Student: The target is a stress-response A/B barrel domain-containing protein from Bacteroidota, with this sequence: MKKIILILVIAMSSTAFSQAEPLEGPLVHTVLFWLDEPDNASNRADFEKAIKELMATNPQAIKSHLGRPASTEQRDVVDNSYTYLYMMTFANAKDEAAYQVDPTHLKFVESANHLWKKVVVYDSSAID

The starting design is a 72-residue minibinder: NNMSFPEQKKYNVETVAILIEGLEKSGVKGPVIDQMLKELKPLLGKFKAAENQKDLDAALKDMEEIMAKYMR

Computed backbone of the complex, before any changes:
């Protein structure tokens, strides 16, 4: 009877191989913001509040990310000049267009547009 | 696409008109939305008045500048 218990313990050992999952939402909308006064703490708080409200309330976005330059090893190919990186994913170009005129996005633009001096947008479609 | 001049003109008039309508129906009020509309309405007129590809290219450049200010 004890030999059966030992076999079960060995058989329950497993190795799992994981792979990075594709992002949900094949249209990836990436926005880099340069604030006009990046060292102004009140302006950073206002921007973060406004964009977090957008991210929490927008009905078109599937996934989102808000970040700042990471503390990874510095290399020539790493551009840390931006203040914030914001990413949303969408199902398609129609949903991204709806996002642009959605009240949640327009509220963000209305409240925060005065805070930045430069914006760069990258829209990309997943390669199947 | 290789759209003809009349097709390009119609497409851009319709696109800008839909954008203006979307902003007006959004329910969001404020000076930034007002400025967006103030810039987009003359752009619509510029597309409607276009008579050749050179006119369309000028209007498209204006549209690119407006979108870069506001589309996020």
């Amino acid at each position: 009877m004890k030999k059966i218990i030992l076999i079960l313990v060995i058989a329950m050992s497993s190795t799992a191989f994981s792979q990075a999952e594709p992002l949900e939402g094949p249209l990836v909308h990436t926005v880099l913001f340069w604030l006009d006064e990046p060292d102004n703490a009140s302006n950073r708080a206002d921007f973060e509040k406004a964009i977090k409200e957008l991210m929490a309330t927008n009905p078109q976005a599937i996934k989102s990310h808000l970040g700042r330059p990471a503390s990874t090893e510095q290399r020539d190919v790493v551009d840390n000049s931006y203040t914030y990186l914001y990413m949303m994913t969408f199902a398609n170009a129609k949903d991204e267009a709806a996002y642009q005129v959605d009240p949640t996005h327009l509220k963000f633009v209305e409240s925060a547009n005065h805070l930045w001096k430069k914006v760069v947008v990258y829209d990309s479609s997943a390669i199947d | 696409n290789n759209m003809s001049f009349p097709e390009q003109k119609k497409y851009n008039v319709e696109t800008v008109a839909i954008l203006i309508e979307g902003l007006e129906k959004s329910g969001v009020k404020g000076p930034v939305i007002d400025q967006m509309l103030k810039e987009l309405k003359p752009l619509l007129g510029k597309f409607k008045a276009a008579e050749n590809q050179k006119d369309l290219d000028a209007a498209l450049k204006d549209m690119e500048e407006i979108m870069a200010k506001y589309m996020r």

How does it sit on the target?

Tutor: All the structures and binding effects we discuss come from a model's predictions, with no laboratory measurement behind them. The binder lies against a helical stretch of the target. Leu23 in its first helix and Ile33 in its second both rest on target Leu106, while Val28, in the connecting loop, meets target Pro103, Leu106 and Lys107. Binder Val32 lies against target Val109, Glu110 and Asn113, and both Val32 and Ile33 make backbone hydrogen bonds to that glutamate.

At the binder's tail, Met71 touches target Gln100. Binder Arg72 makes backbone hydrogen bonds to target His29, Tyr99, Gln100 and His105, and presses against Phe33, His105, Trp116 and Val119. This design is our parent sequence until a step improves on it.

Student: What happens with p.Val32Lys and p.Ile33Asn together?

Tutor: That variant is expected to be a much weaker binder. Nonpolar side chains that lie against target Val109 and Leu106 become charged or polar, and no reliable placement of the binder emerges. Losing hydrophobic contact is a plausible cause, though the two replacements cannot be judged separately.

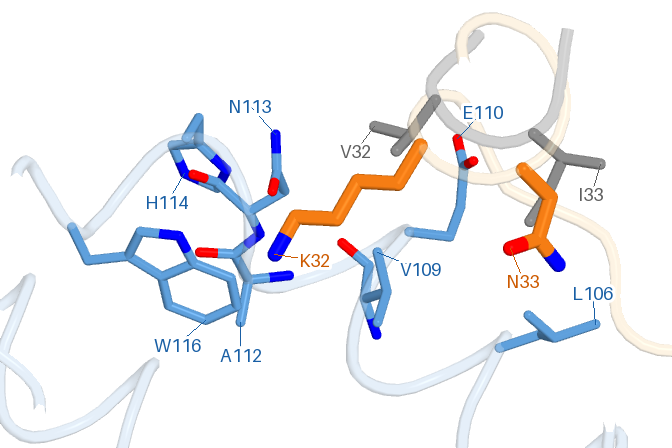
The replacements p.Val32Lys and p.Ile33Asn are laid onto the parent's pose, with old side chains gray, new ones orange, and target residues, including Leu106, Val109 and Glu110, blue. These views use one predicted model apiece and draw its polar contacts as dashes; the text counts only contacts that most of the models share.

Student: And p.Ile33Ala with p.Met71Gly?

Tutor: A weaker binder is expected. Alanine offers target Leu106 less surface than isoleucine, and glycine removes the side chain beside target Gln100. Either loss could matter, but the variant's pose is too uncertain to describe new contacts.

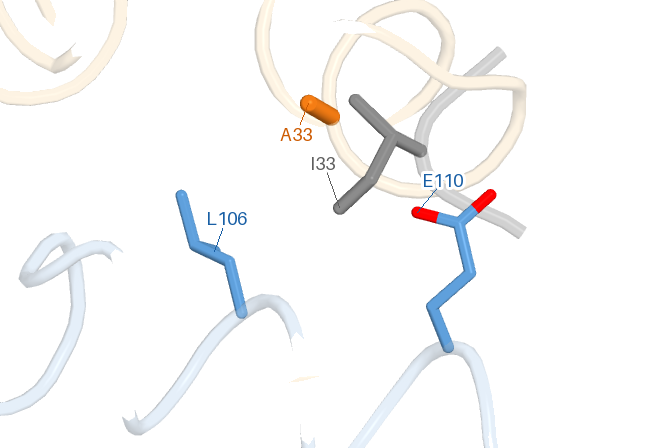
The replacement p.Ile33Ala is shown with target Leu106 and Glu110.

Student: What does p.Ser26Tyr do?

Tutor: It is expected to give a weaker binder. Ser26, in the binder's first helix, only grazes target Val101, Pro103 and Leu106. There may be too little room for an aromatic ring, although the variant has no dependable pose to confirm this.

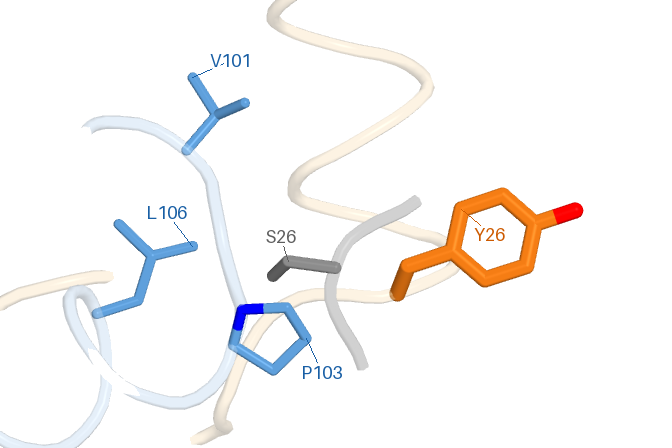
The replacement p.Ser26Tyr appears beside target Val101, Pro103 and Leu106.

Student: How about p.Arg72Pro, at the binder's C-terminus?

Tutor: This is expected to be a much stronger binder, and it becomes the parent sequence. Proline settles against target Val31, Phe33 and Trp116. It keeps the backbone hydrogen bonds to Gln100 and His105 and gives up those to His29 and Tyr99. Nearby, binder Lys69 gains backbone hydrogen bonds to target Asn113 and Trp116. The likely lesson is that this largely aromatic and aliphatic patch suits a nonpolar residue better than a long, charged one.

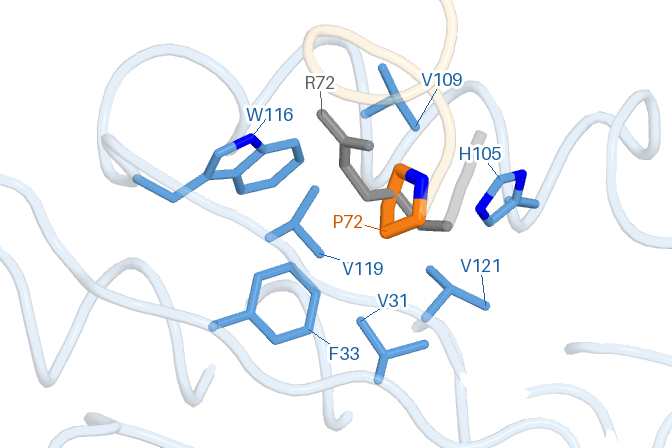
The replacement p.Arg72Pro is shown among target residues including Val31, Phe33, His105 and Trp116.

Student: What comes of p.Leu23Ile?

Tutor: The result is expected to be a stronger binder, so Ile23 joins Pro72 in the parent sequence. Both isomers rest on target Leu106, and the contacts do not explain the gain. Isoleucine branches closer to the backbone, which might fit that surface more snugly.

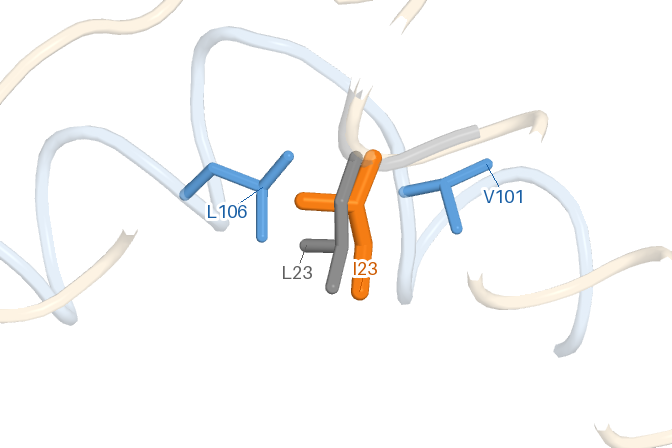
The replacement p.Leu23Ile appears with target Val101 and Leu106.

Student: And p.Ser26Tyr combined with p.Gly30Asn?

Tutor: Together they are expected to make a far weaker binder. In the parent, Ser26 skims the target and Gly30, in the binder's loop, just reaches target Glu110. Now the binder shifts: Tyr26 has no lasting contact, and Asn30 lies on target Leu106. Binder Ile23 and Val28 both lose Leu106, and Val28 also leaves Pro103. A new backbone hydrogen bond from binder Ala68 to target Trp116, and contact between binder Pro72 and target Val109, apparently cannot compensate. Because the parent has changed since tyrosine appeared alone, the larger drop cannot simply be assigned to Asn30.

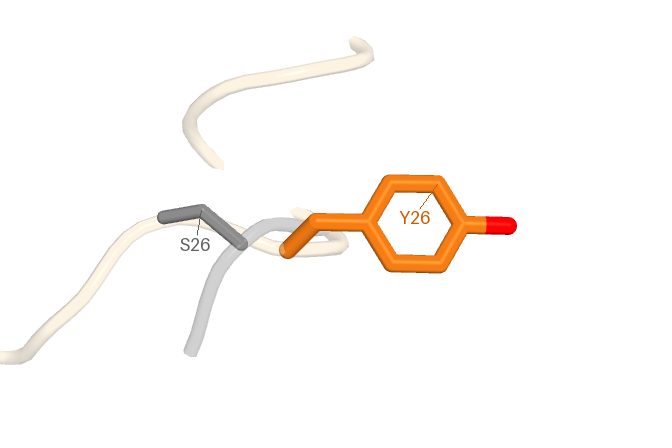
The replacement p.Ser26Tyr is shown with the old binder laid onto the new pose.

Student: What about p.Ser26Glu?

Tutor: Expect a much weaker binder. Glutamate presses on target Pro103 and Leu106, which serine only brushes. Placing a carboxylate against nonpolar groups probably strips away water without supplying a partner for the charge. Taken with tyrosine, this suggests that binder position 26 is best kept small.

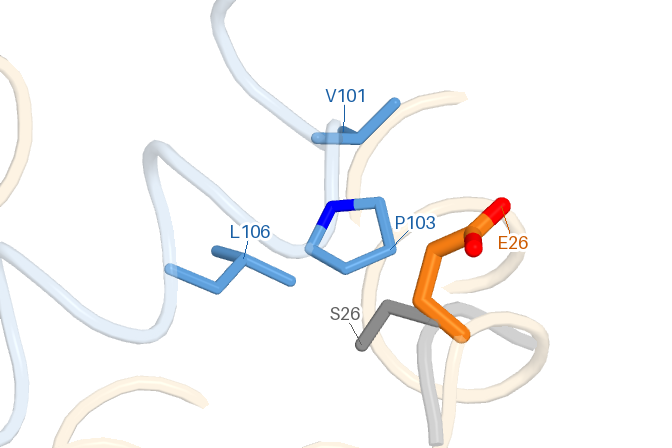
The replacement p.Ser26Glu is drawn with target Val101, Pro103 and Leu106.

Student: How do p.Ile18Asp and p.Met67Glu fare together?

Tutor: The pair is expected to give a stronger binder, and both enter the parent sequence. They sit in the binder's first and third helices, and neither position holds a contact with the target before or after, so the contacts offer no explanation. Added negative charge or an effect on the binder's own fold might contribute, but neither replacement can take the credit alone.

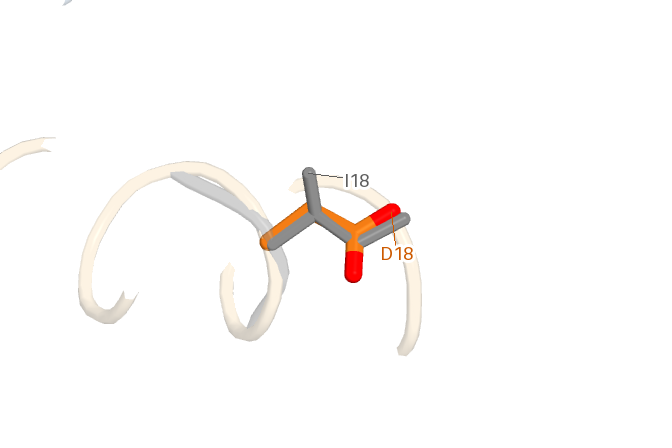
The replacement p.Ile18Asp is shown with no target residue near enough to draw.

Student: What follows from p.Asp55Glu?

Tutor: Predicted binding is about the same, and the parent sequence stays. This third-helix position keeps its charge, and neither side chain engages the target.

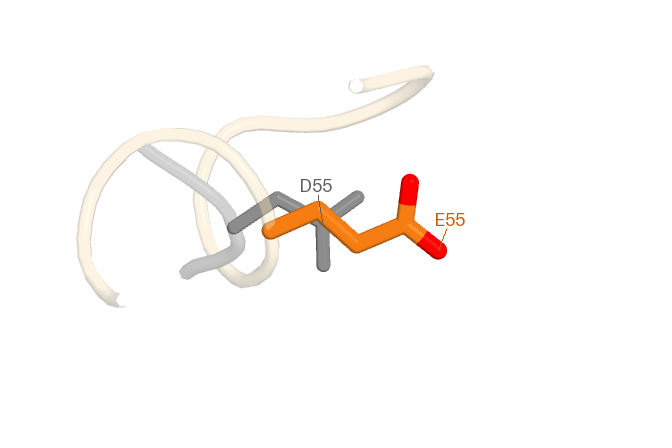
The replacement p.Asp55Glu appears with no target residue in drawing range.

Student: And p.Val32Met?

Tutor: That is expected to be a weaker binder. Methionine keeps the backbone hydrogen bond to target Glu110 and still lies against Glu110 and Asn113, but loses valine's contact with target Val109. A short, branched side chain seems to fit here better than a long, flexible one, even when both are hydrophobic.

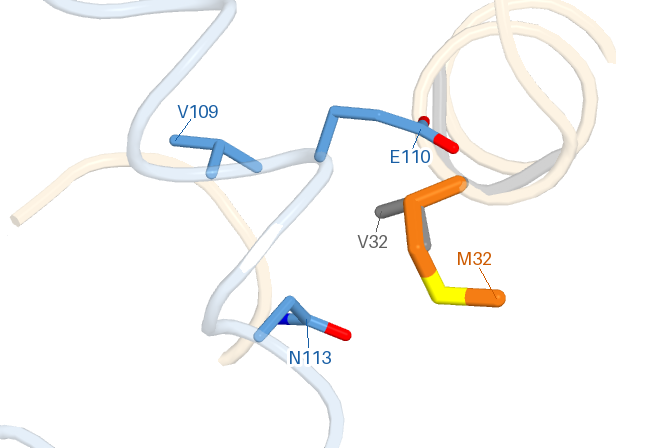
The replacement p.Val32Met is shown against target Val109, Glu110 and Asn113.

Student: What does p.Lys29Ile change?

Tutor: An equally good binder, roughly, is expected, and the replacement is not kept. Either residue at this loop position only skims target Glu110, so lysine's positive charge seems to gain little from the nearby acid.

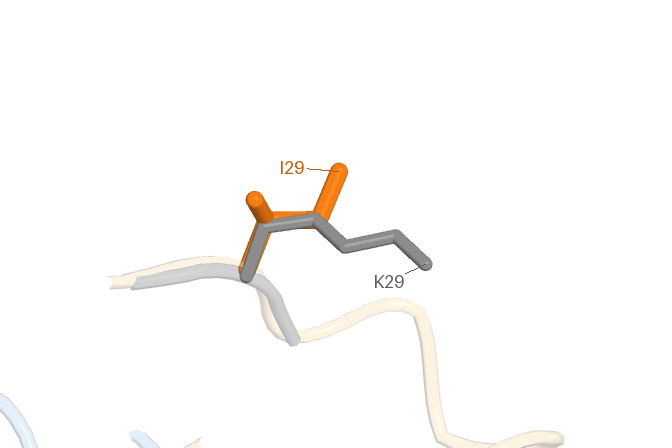
The replacement p.Lys29Ile is seen close up, with no target residue drawn.

Student: How does p.Leu19Val compare?

Tutor: It is expected to bind about as well as the parent, which keeps Leu19. Both side chains make only glancing contact with target Val101 from the binder's first helix, so shortening this one probably sacrifices little.

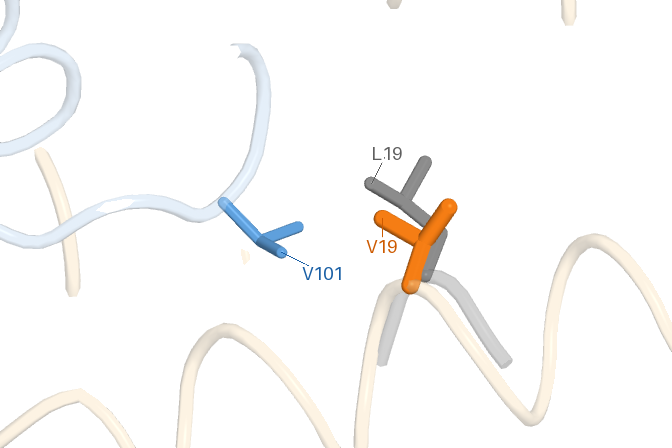
The replacement p.Leu19Val appears near target Val101.

Student: What about p.Ile33Leu?

Tutor: The variant is expected to be a comparable binder, and Ile33 stays. Leucine no longer leans on target Glu110, but it preserves the backbone hydrogen bond to it and the contact with target Leu106. The position appears to accept different branching if size and hydrophobicity are maintained.

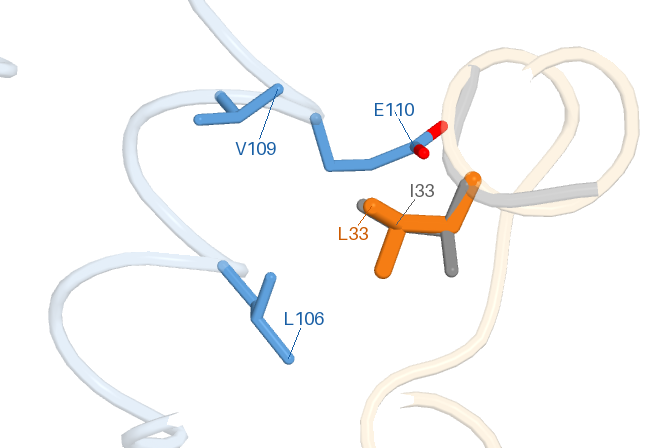
The replacement p.Ile33Leu is drawn with target Leu106, Val109 and Glu110.

Student: And p.Ile23Met alongside p.Val28Trp?

Tutor: A far weaker binder is expected from this step. Where Ile23 rests on target Leu106, methionine only brushes it and Val101. Tryptophan keeps target Leu106 and Lys107 but trades Pro103 for Glu110, and binder Pro72 picks up target Phe108. The longer side chains may spoil the close fit around Pro103 and Leu106, though their separate shares are unknown.

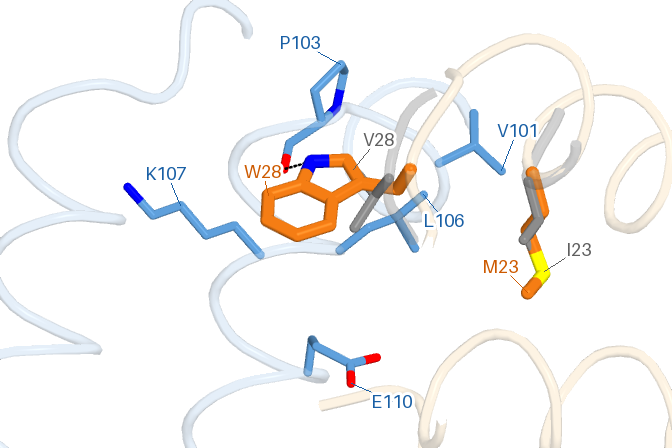
The replacements p.Val28Trp and p.Ile23Met are shown with target Val101, Pro103, Leu106, Lys107 and Glu110.

Student: What happens with p.Pro72Ile?

Tutor: Expected binding is essentially unchanged, so proline remains. Isoleucine keeps the contacts with target Phe33 and Trp116 and the backbone hydrogen bonds to Gln100 and His105. It also reaches target Phe108 and Val119, while binder Lys69 loses its hydrogen bond to Trp116. This suggests that proline's advantage over arginine owes more to its nonpolar character than to its ring.

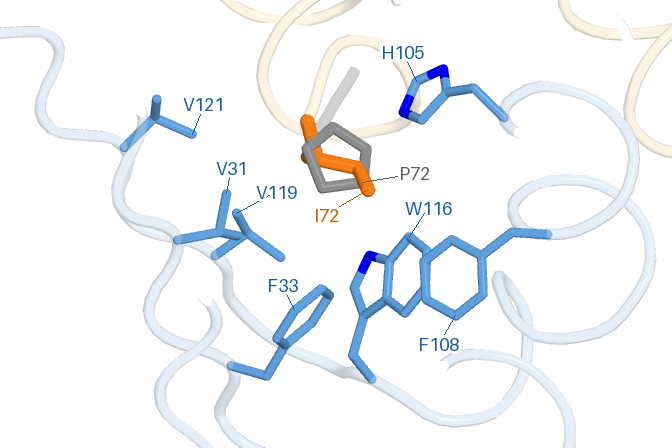
The replacement p.Pro72Ile appears among target residues including Phe33, Phe108, Trp116 and Val119.

Student: How about p.Pro31Lys?

Tutor: It is expected to be a similar binder, and it is not carried forward. Proline, in the binder's second helix, hardly reaches target Glu110, whereas lysine makes a backbone hydrogen bond to it. That fits with lysine having the amide hydrogen proline lacks, but the added bond brings no evident benefit.

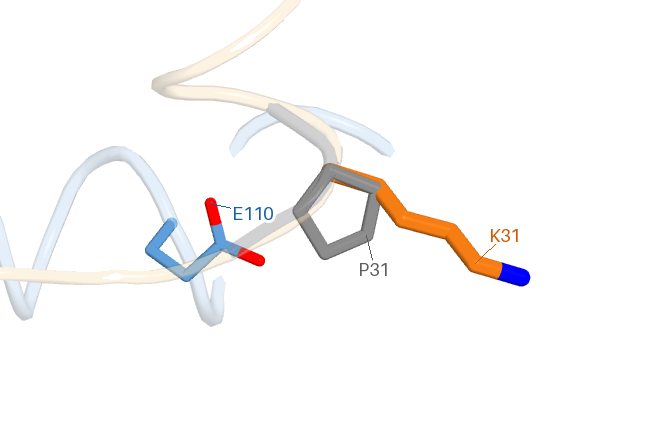
The replacement p.Pro31Lys is shown beside target Glu110.

Student: And p.Ala59Val?

Tutor: No real change in binding is predicted, and the parent sequence stands. Neither residue has a lasting target contact from this spot in the third helix, and the extra bulk seems tolerated.

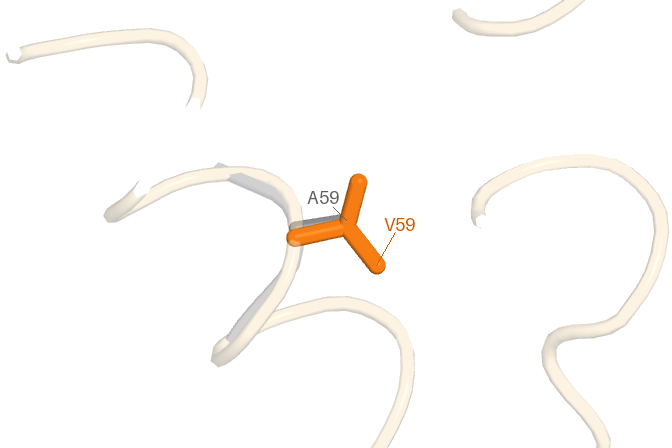
The replacement p.Ala59Val is shown with no target residue close enough to include.

Student: What do p.Val32Tyr and p.Ile33Asn do together?

Tutor: They are expected to produce a much weaker binder. Tyrosine retains valine's contacts with target Val109, Glu110 and Asn113, and both positions keep their backbone hydrogen bonds to Glu110. Asparagine still touches target Leu106 and adds a hydrogen bond to its backbone, but no longer leans on Glu110. Binder Lys69 also loses its bond to target Trp116.

With so much preserved, the cost may lie in the chemistry: a polar amide against leucine, or a bulky ring in valine's place. Both pairs containing Asn33 fare very poorly, but neither isolates it.

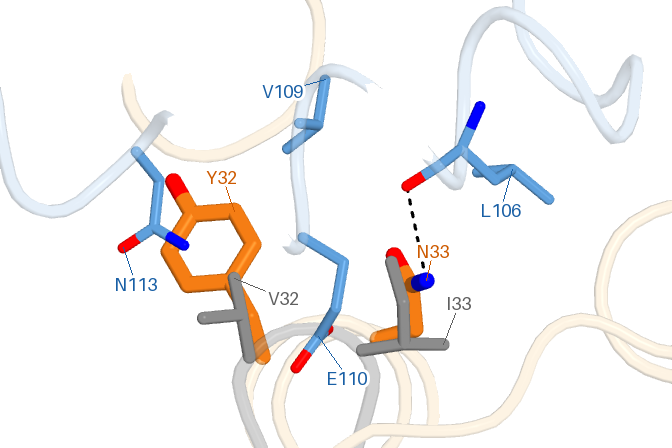
The replacements p.Val32Tyr and p.Ile33Asn appear with target Leu106, Val109, Glu110 and Asn113.

Student: What is the effect of p.Tyr70Ile?

Tutor: This variant is expected to be a weaker binder. Tyr70, in the binder's third helix, lightly touches target His105, Val109 and Asn113. Isoleucine grazes only Val109 and Asn113, and binder Val32 loses its contact with Val109. The ring may therefore help hold Val32 in place. Contact between position 32 and Val109 also disappears with p.Val32Met, which supports the idea that it matters.

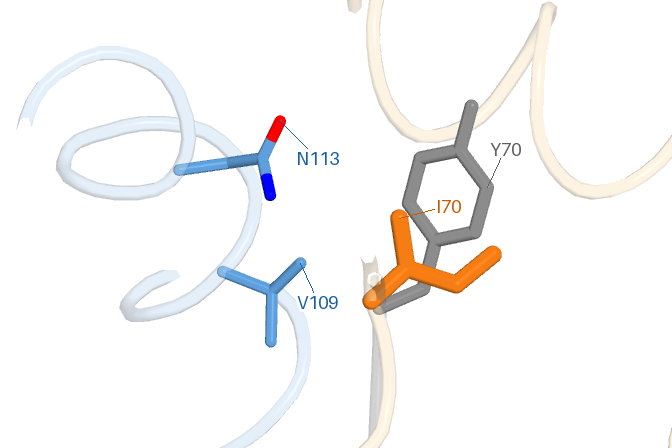
The replacement p.Tyr70Ile is drawn near target Val109 and Asn113.

Student: Which design comes out best overall?

Tutor: The one carrying p.Ile18Asp, p.Leu23Ile, p.Met67Glu and p.Arg72Pro. It is expected to be a much stronger binder than the starting design, and its interface is predicted with confidence. Its sequence is: NNMSFPEQKKYNVETVADLIEGIEKSGVKGPVIDQMLKELKPLLGKFKAAENQKDLDAALKDMEEIEAKYMP

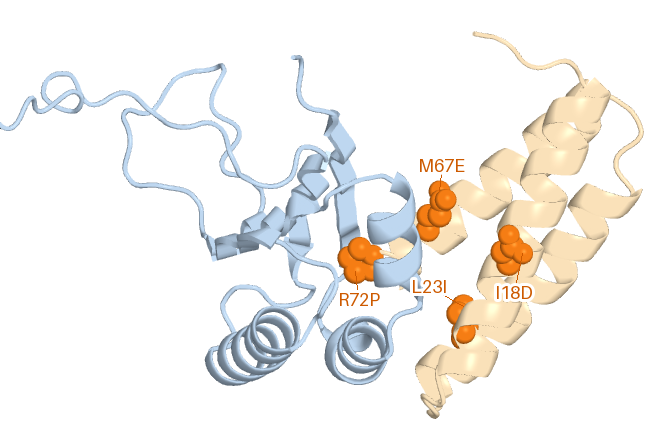
The whole final complex is shown with the target pale blue, the binder pale orange, and side chains that differ from the start as orange spheres.

Student: So what does this target want from a binder?

Tutor: The predictions favor compact hydrophobic side chains along the target's helical stretch: binder Ile23, Val28 and either isoleucine or leucine at 33 around target Leu106, with binder Val32 against target Val109. At position 72 they favor a nonpolar residue, proline or isoleucine, against target Phe33 and Trp116. Backbone hydrogen bonds complete the interface, from binder positions 32 and 33 to target Glu110, from 69 to Asn113, and from 72 to Gln100 and His105.

They also favor keeping the binder's small Ser26 and aromatic Tyr70, and including Asp18 and Glu67 as a pair. Binder positions 19, 29, 31, 55 and 59 tolerate the replacements tried. The things to avoid, by these predictions, are arginine at 72, bulk or negative charge at 26, and methionine at 32. On the evidence of paired replacements only, the same goes for polar residues at 32 and 33, larger ones at 23 and 28, and trimming the side chains at 33 and 71.